# Fitting a minibinder to a NusG-like domain

An arginine on a helix of the target offers a binder both a long side chain to lie against and a backbone carbonyl to hydrogen-bond with. Beside it lie a nonpolar patch, an exposed strand edge and acidic loops. This site belongs to a NusG-like N-terminal domain-containing protein from Eubacteriales, and its partner here is an 82-residue minibinder.

Target sequence: MWYVIQTRTGDEEKLVGLIEKMISKKHYKECFCMNRECARKTEKGYETFLRPLFPAYIFVVTDSPRQMYLELKRVPKLTKLLSDEEDTFFCVSKEEEIFLKNVQNQEHIVRRSLVEVDEEGTIVSADGAVGVYLRHVVRQRLRKRYVCVEQEFLGEKRKIYLGIKLKEDREAN

Starting binder: MESVLNPRTIRRLGLRPSEVARLRRQARSPKGREAEEAIRRALSVSVRVSRDRSGRRRRLQIFVNLRENGKSVFYNFFFSLN

Predicted complex (target, then binder):
Amino acid sequence: MWYVIQTRTGDEEKLVGLIEKMISKKHYKECFCMNRECARKTEKGYETFLRPLFPAYIFVVTDSPRQMYLELKRVPKLTKLLSDEEDTFFCVSKEEEIFLKNVQNQEHIVRRSLVEVDEEGTIVSADGAVGVYLRHVVRQRLRKRYVCVEQEFLGEKRKIYLGIKLKEDREAN
Amino acid sequence: MESVLNPRTIRRLGLRPSEVARLRRQARSPKGREAEEAIRRALSVSVRVSRDRSGRRRRLQIFVNLRENGKSVFYNFFFSLN
């Protein structure tokens, strides 16, 4: 089963690293930050980099969520990275889990989607995550090579940024 | 896209007779026939009424999921209602 732990924006990889160092693997199968592939324009073409798909959240796959939570609370370094809110450990729904497994790769990265646009800038086809979320796109920033989707996650509507590429794009490397 | 103009879909979307007639004319166009071929091959099809970017003109929007070269690709087809 998939769960998420809330931390502060920017502390995602630090929290994952500390959990891997300080919490016995008997309590969880995986701990990771799910990332999206982003792009920025350079003189040589588009350069890619990674950002959290859900800022301030990391994922934990475990069969023992209560025991995992108790172990996290026993370590002061980990407690400092958790949200100050009472509930910081949330279940991912089965529908959400299946969806995320379908759009991510084995490294827990949501790669950029290849899109085609018409002369007016309307997306007429897409693969990957943007394809699956095509009906939920609420804003396009084509020159910056991303779209914004509005998607319910953990009971809240969230703005999710997804990277795109066009057929004419040159890759910097 | 003739196949999505069935009585159940027309009723569900609340399409008026004039809108249906307009769509049937567009179904005979090259774009309409392209959409019908895509629908025939589709893994899934979803249909809704949406608005253009200005928000003033209503369109029938058809989402088609196709398998191309071993991967899933999603297409939009738009047909005007007014």

The binder's third strand pairs with the target's strand at V124 and A126, while its first and second strands reach that arginine, R135. All structures and binding outcomes here are computed, with no experiment behind them. Each candidate is compared with the reference, the best design so far, which at first is the starting binder.

## 1. R48→D

What happens when a positive charge on the binder's first strand turns negative?

Result: R48→D is predicted to impair binding. R48 hydrogen-bonds to the backbone of target R135, whereas the aspartate variant cannot be placed reliably. A likely reason is that aspartate is too short and cannot donate that bond.

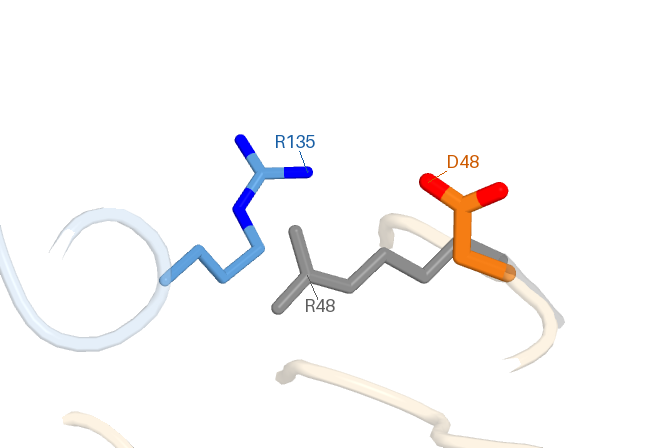
R48→D beside target R135, with the old side chain in gray, the new one in orange and target residues in blue. Dashes in these pictures mark polar contacts in a single prediction; the text goes by what most predictions agree on, which may be fewer bonds.

## 2. F74→N

How does asparagine fare in place of a phenylalanine on the binder's third strand?

Result: Predicted affinity falls with F74→N. F74 pairs its backbone with target A126 and rests its ring against G131 and V132. The variant has no dependable binding geometry, perhaps because a polar amide suits this nonpolar patch poorly.

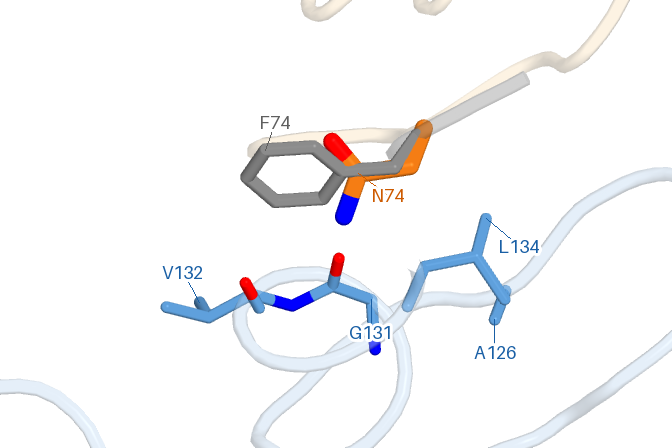
F74→N overlaid on the reference pose, with target A126, G131, V132 and L134.

## 3. R53→M

What does methionine do in place of an arginine in a binder loop?

Result: Computed binding goes down with R53→M. The arginine hydrogen-bonds to the backbone of target E120, and with methionine the binder's placement becomes uncertain. Methionine is also long and flexible, so the missing donor or charge may be what matters.

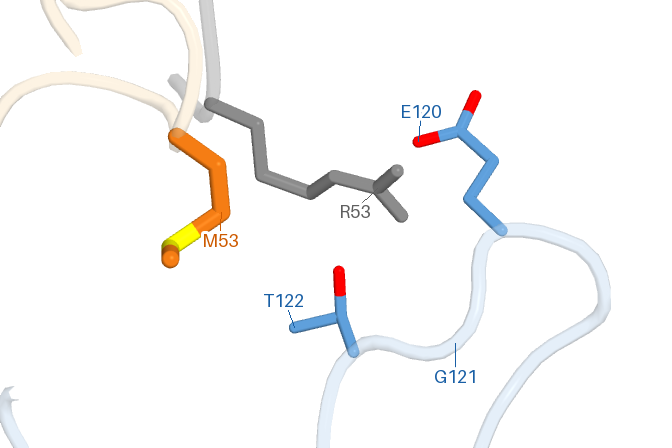
R53→M overlaid on the reference pose, with target E120, G121 and T122.

## 4. K71→M

What if a lysine on the binder's third strand keeps roughly its shape but becomes uncharged?

Result: K71→M is predicted to be deleterious. K71 forms a salt bridge with target D127, which methionine cannot make, and no convincing complex emerges. The charge pair plausibly helps hold this reference in place.

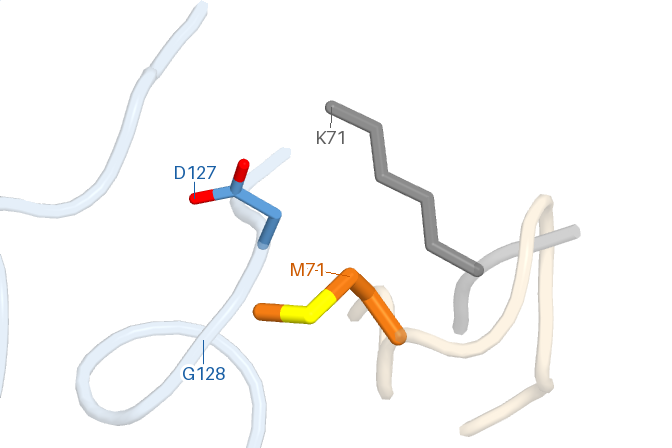
K71→M with target D127 and G128.

## 5. R48→Y

How does an aromatic side chain with a hydroxyl perform at binder position 48?

Result: R48→Y lowers predicted affinity. The variant's position is too uncertain to assign contacts. Tyrosine can donate a hydrogen bond, but its rigid ring may not reach the backbone of target R135 as arginine does.

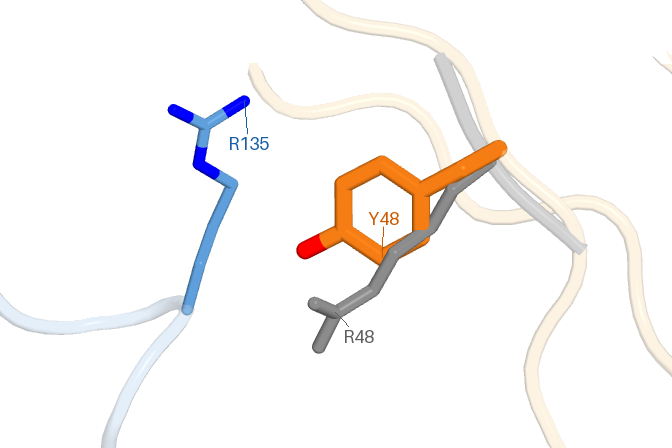
R48→Y overlaid on the reference pose, beside target R135.

## 6. K71→N

What about a short, polar side chain at binder position 71?

Result: K71→N is predicted to impair binding. Asparagine has no charge to pair with target D127, and the variant finds no trustworthy fit. Together with methionine, this suggests that neither length nor polarity alone replaces lysine in the starting binder.

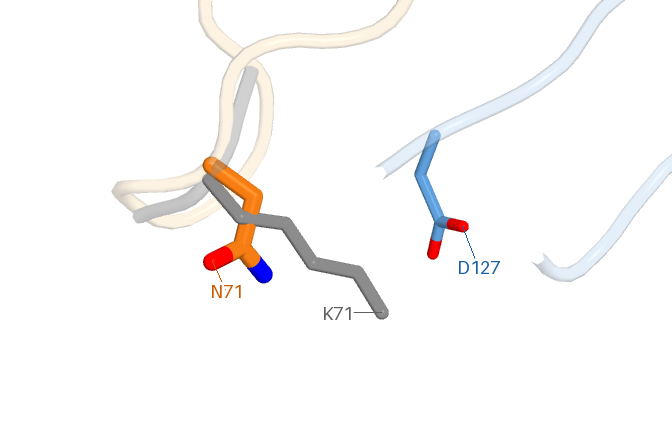
K71→N beside target D127.

## 7. Y75→N

What follows when the binder's third-strand tyrosine becomes asparagine?

Result: With Y75→N, computed binding goes down. Y75 lies against target S125, while the variant has no well-defined placement. The broad ring probably covers the paired strands in a way that a small amide cannot.

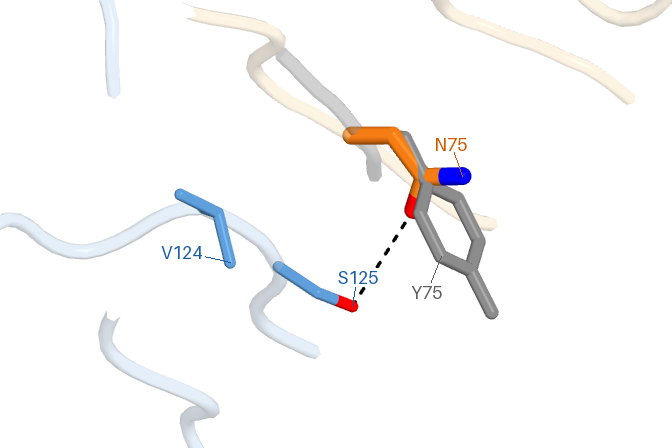
Y75→N with target V124 and S125.

## 8. R53→I

How does the binder's loop respond to a branched, nonpolar residue?

Result: Predicted affinity drops with R53→I. Isoleucine's side chain cannot reproduce arginine's hydrogen bond to the backbone of target E120, and the complex is again uncertain. Both substitutions here point toward a need for a polar tip.

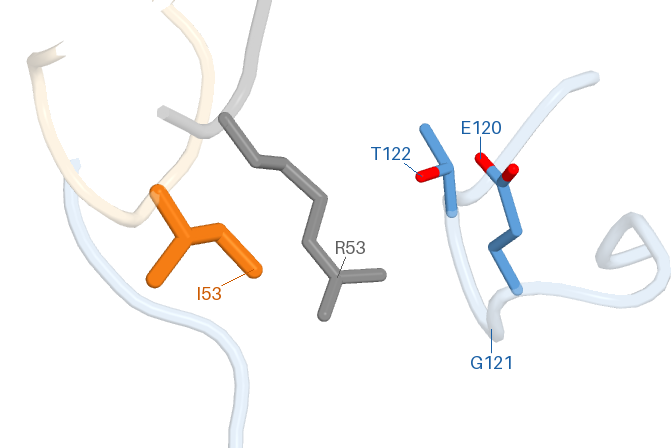
R53→I with target E120, G121 and T122.

## 9. F63→S

What is the effect of serine in place of the phenylalanine on the binder's second strand?

Result: F63→S is predicted to be deleterious. The ring sits against L134 and R135 on the target's helix, and the serine variant cannot be positioned with confidence. Serine presumably offers too little nonpolar surface.

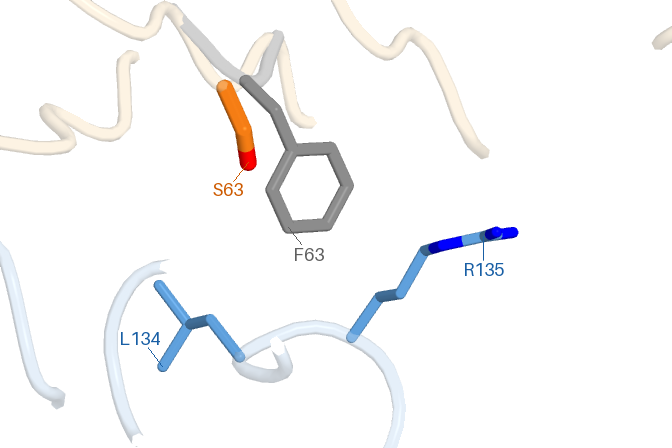
F63→S with target L134 and R135.

## 10. N76→K

What happens when lysine replaces an asparagine in the binder's pairing strand?

Result: N76→K reduces computed binding. N76 hydrogen-bonds to the backbone of target I123, pairs its own backbone with V124, and nestles against V124 and L134. No reliable arrangement appears with lysine, whose length and charge may be hard to accommodate there.

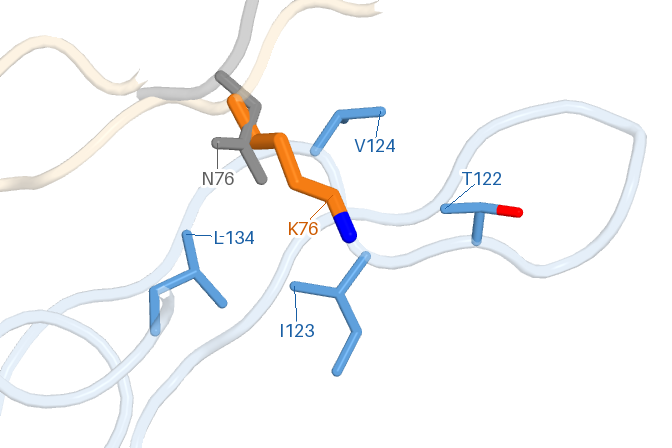
N76→K with target T122, I123, V124 and L134.

## 11. V49→F

What does a larger nonpolar residue do on the binder's first strand?

Result: Predicted affinity falls with V49→F. V49 has no lasting contact with the target, yet the variant's binding mode is unresolved. The contacts do not explain this, though the ring might disturb the binder's own fold.

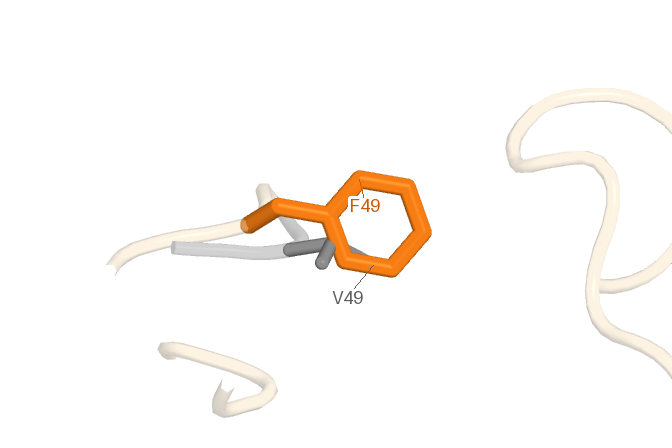
V49→F, with no target residue near enough to draw.

## 12. N76→H

How does histidine, another hydrogen-bonding residue, fare at binder position 76?

Result: N76→H is predicted to impair binding. The variant yields no credible complex in which to trace asparagine's bonds to target I123 and V124. Like lysine, histidine may be too bulky where a compact amide fits.

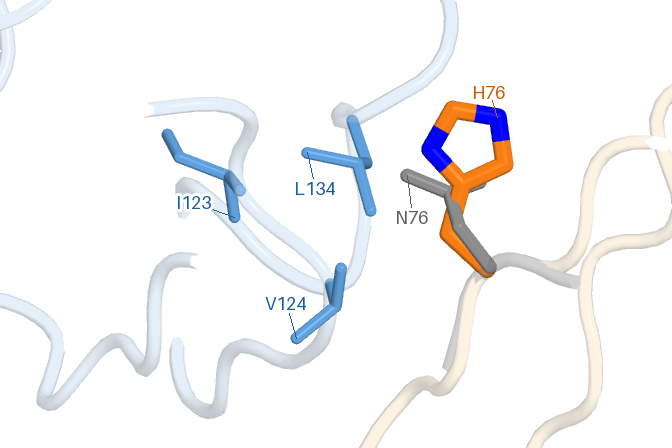
N76→H with target I123, V124 and L134.

## 13. F74→G

What if binder position 74 has no side chain at all?

Result: F74→G is predicted to improve binding, and this candidate becomes the reference. Glycine keeps the backbone hydrogen bond with target A126 but gives up the ring's contacts with G131 and V132. Elsewhere, binder R59 gains a salt bridge with target E120, binder N65 bonds to the backbone of target G131, and binder K71 loses its bridge to target D127.

Removing the side chain may let the sheet settle differently against the helix, which asparagine would still obstruct. In this arrangement the K71 charge pair appears dispensable.

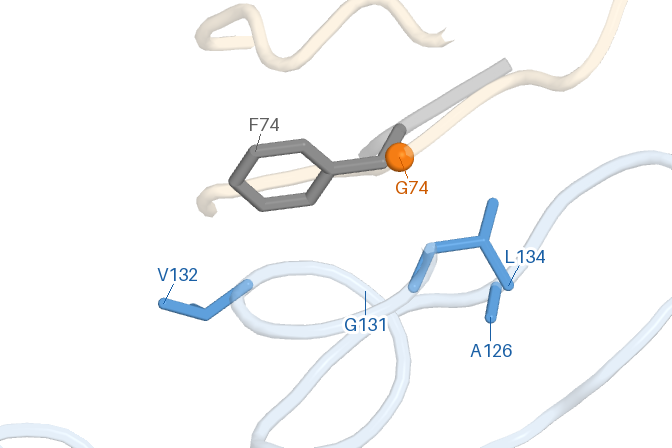
F74→G with target A126, G131, V132 and L134.

## 14. F63→Q

With G74 in place, how does glutamine perform at binder position 63?

Result: Computed binding goes down with F63→Q, so F63 stays. Glutamine still lies against target R135, which binder S46 now also leans on, but it trades packing against target L134 for a hydrogen bond to that residue's backbone. As with serine, the inference is that this spot prefers nonpolar cover.

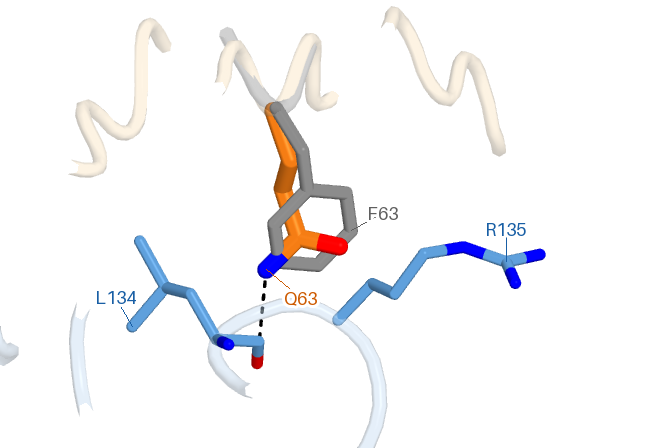
F63→Q with target L134 and R135.

## 15. S72→I

What happens when a serine on the binder's third strand becomes isoleucine?

Result: Predicted affinity rises with S72→I, which joins G74 in the reference. Serine only grazes target D127, G128 and V132. Isoleucine presses against V132, and the neighbouring binder V73 gains contact with target D127. Burying the valine that F74 once covered probably accounts for the gain.

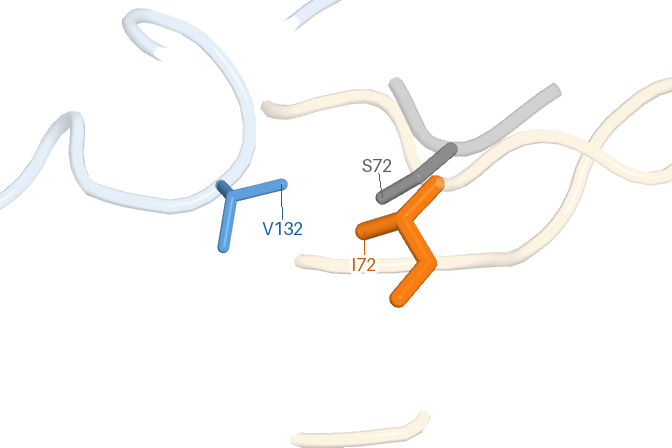
S72→I beside target V132.

## 16. M1→L

What does leucine do as the binder's first residue?

Result: M1→L is predicted to be neutral and is not carried forward. Neither residue makes a persistent contact with the target, consistent with a conservative change outside the interface.

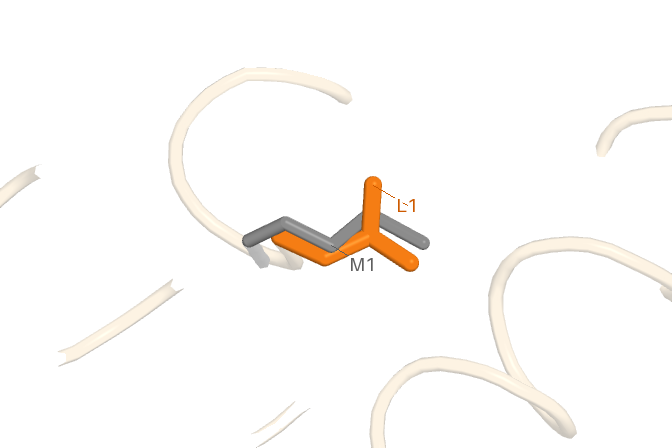
M1→L, with no target residue near enough to draw.

## 17. F78→P

How does proline fare further along the binder's third strand?

Result: F78→P is predicted to be beneficial and enters the reference. F78 rests on target T122, whereas proline only brushes D118 and V124. Binder R59 now hydrogen-bonds to T122, binder R53 shifts its packing from target E120 to G121, and binder N76 loses contact with target L134. Since proline touches so little, the gain may come from clearing room for R59.

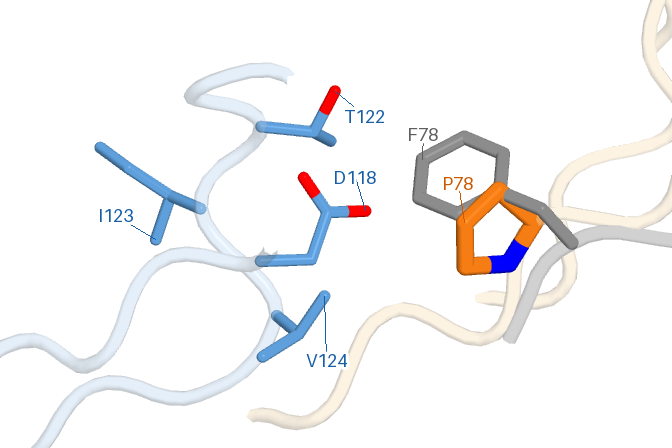
F78→P with target D118, T122, I123 and V124.

## What this target wants from a binder

The best design overall carries S72→I/F74→G/F78→P. Its predicted binding is far better than that of the starting binder, and its interface is modelled with confidence.

Final binder: MESVLNPRTIRRLGLRPSEVARLRRQARSPKGREAEEAIRRALSVSVRVSRDRSGRRRRLQIFVNLRENGKIVGYNFPFSLN

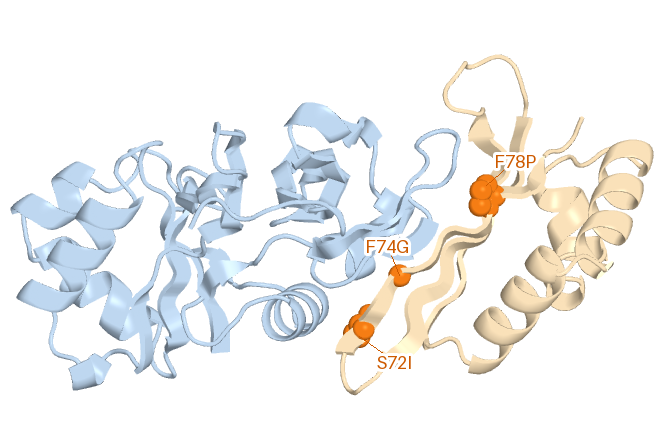
The final complex, with the target in pale blue, the binder in pale orange and the side chains that differ from the start as orange spheres.

The predictions favor a binder strand that pairs with target V124 and A126. Along that strand, they prefer glycine at 74, a tyrosine ring at 75 over target S125, and a compact asparagine at 76 to bond with the backbone of target I123. At binder position 78, proline is preferred to phenylalanine.

Against the target's helical residues, they favor nonpolar side chains, with binder I72 on V132 and binder F63 on L134 and R135. Hydrogen-bond donors complete the interface: binder R48, R53 and N65 reach the backbones of target R135, E120 and V132 respectively, and binder R59 bonds to target T122. The roles of R59 and N65 rest on contacts alone, since neither is varied.

On the binder, the predictions argue against replacing the arginines at 48 and 53, placing polar residues at 63, using asparagine at 74 or 75, and enlarging 49 or 76. Lysine is also preferred at 71 in the starting binder, although its salt bridge is absent from the final design. Bulk is best judged position by position, since rings are favored at 63 and 75, while removing them at 74 and 78 appears to let other residues engage the target.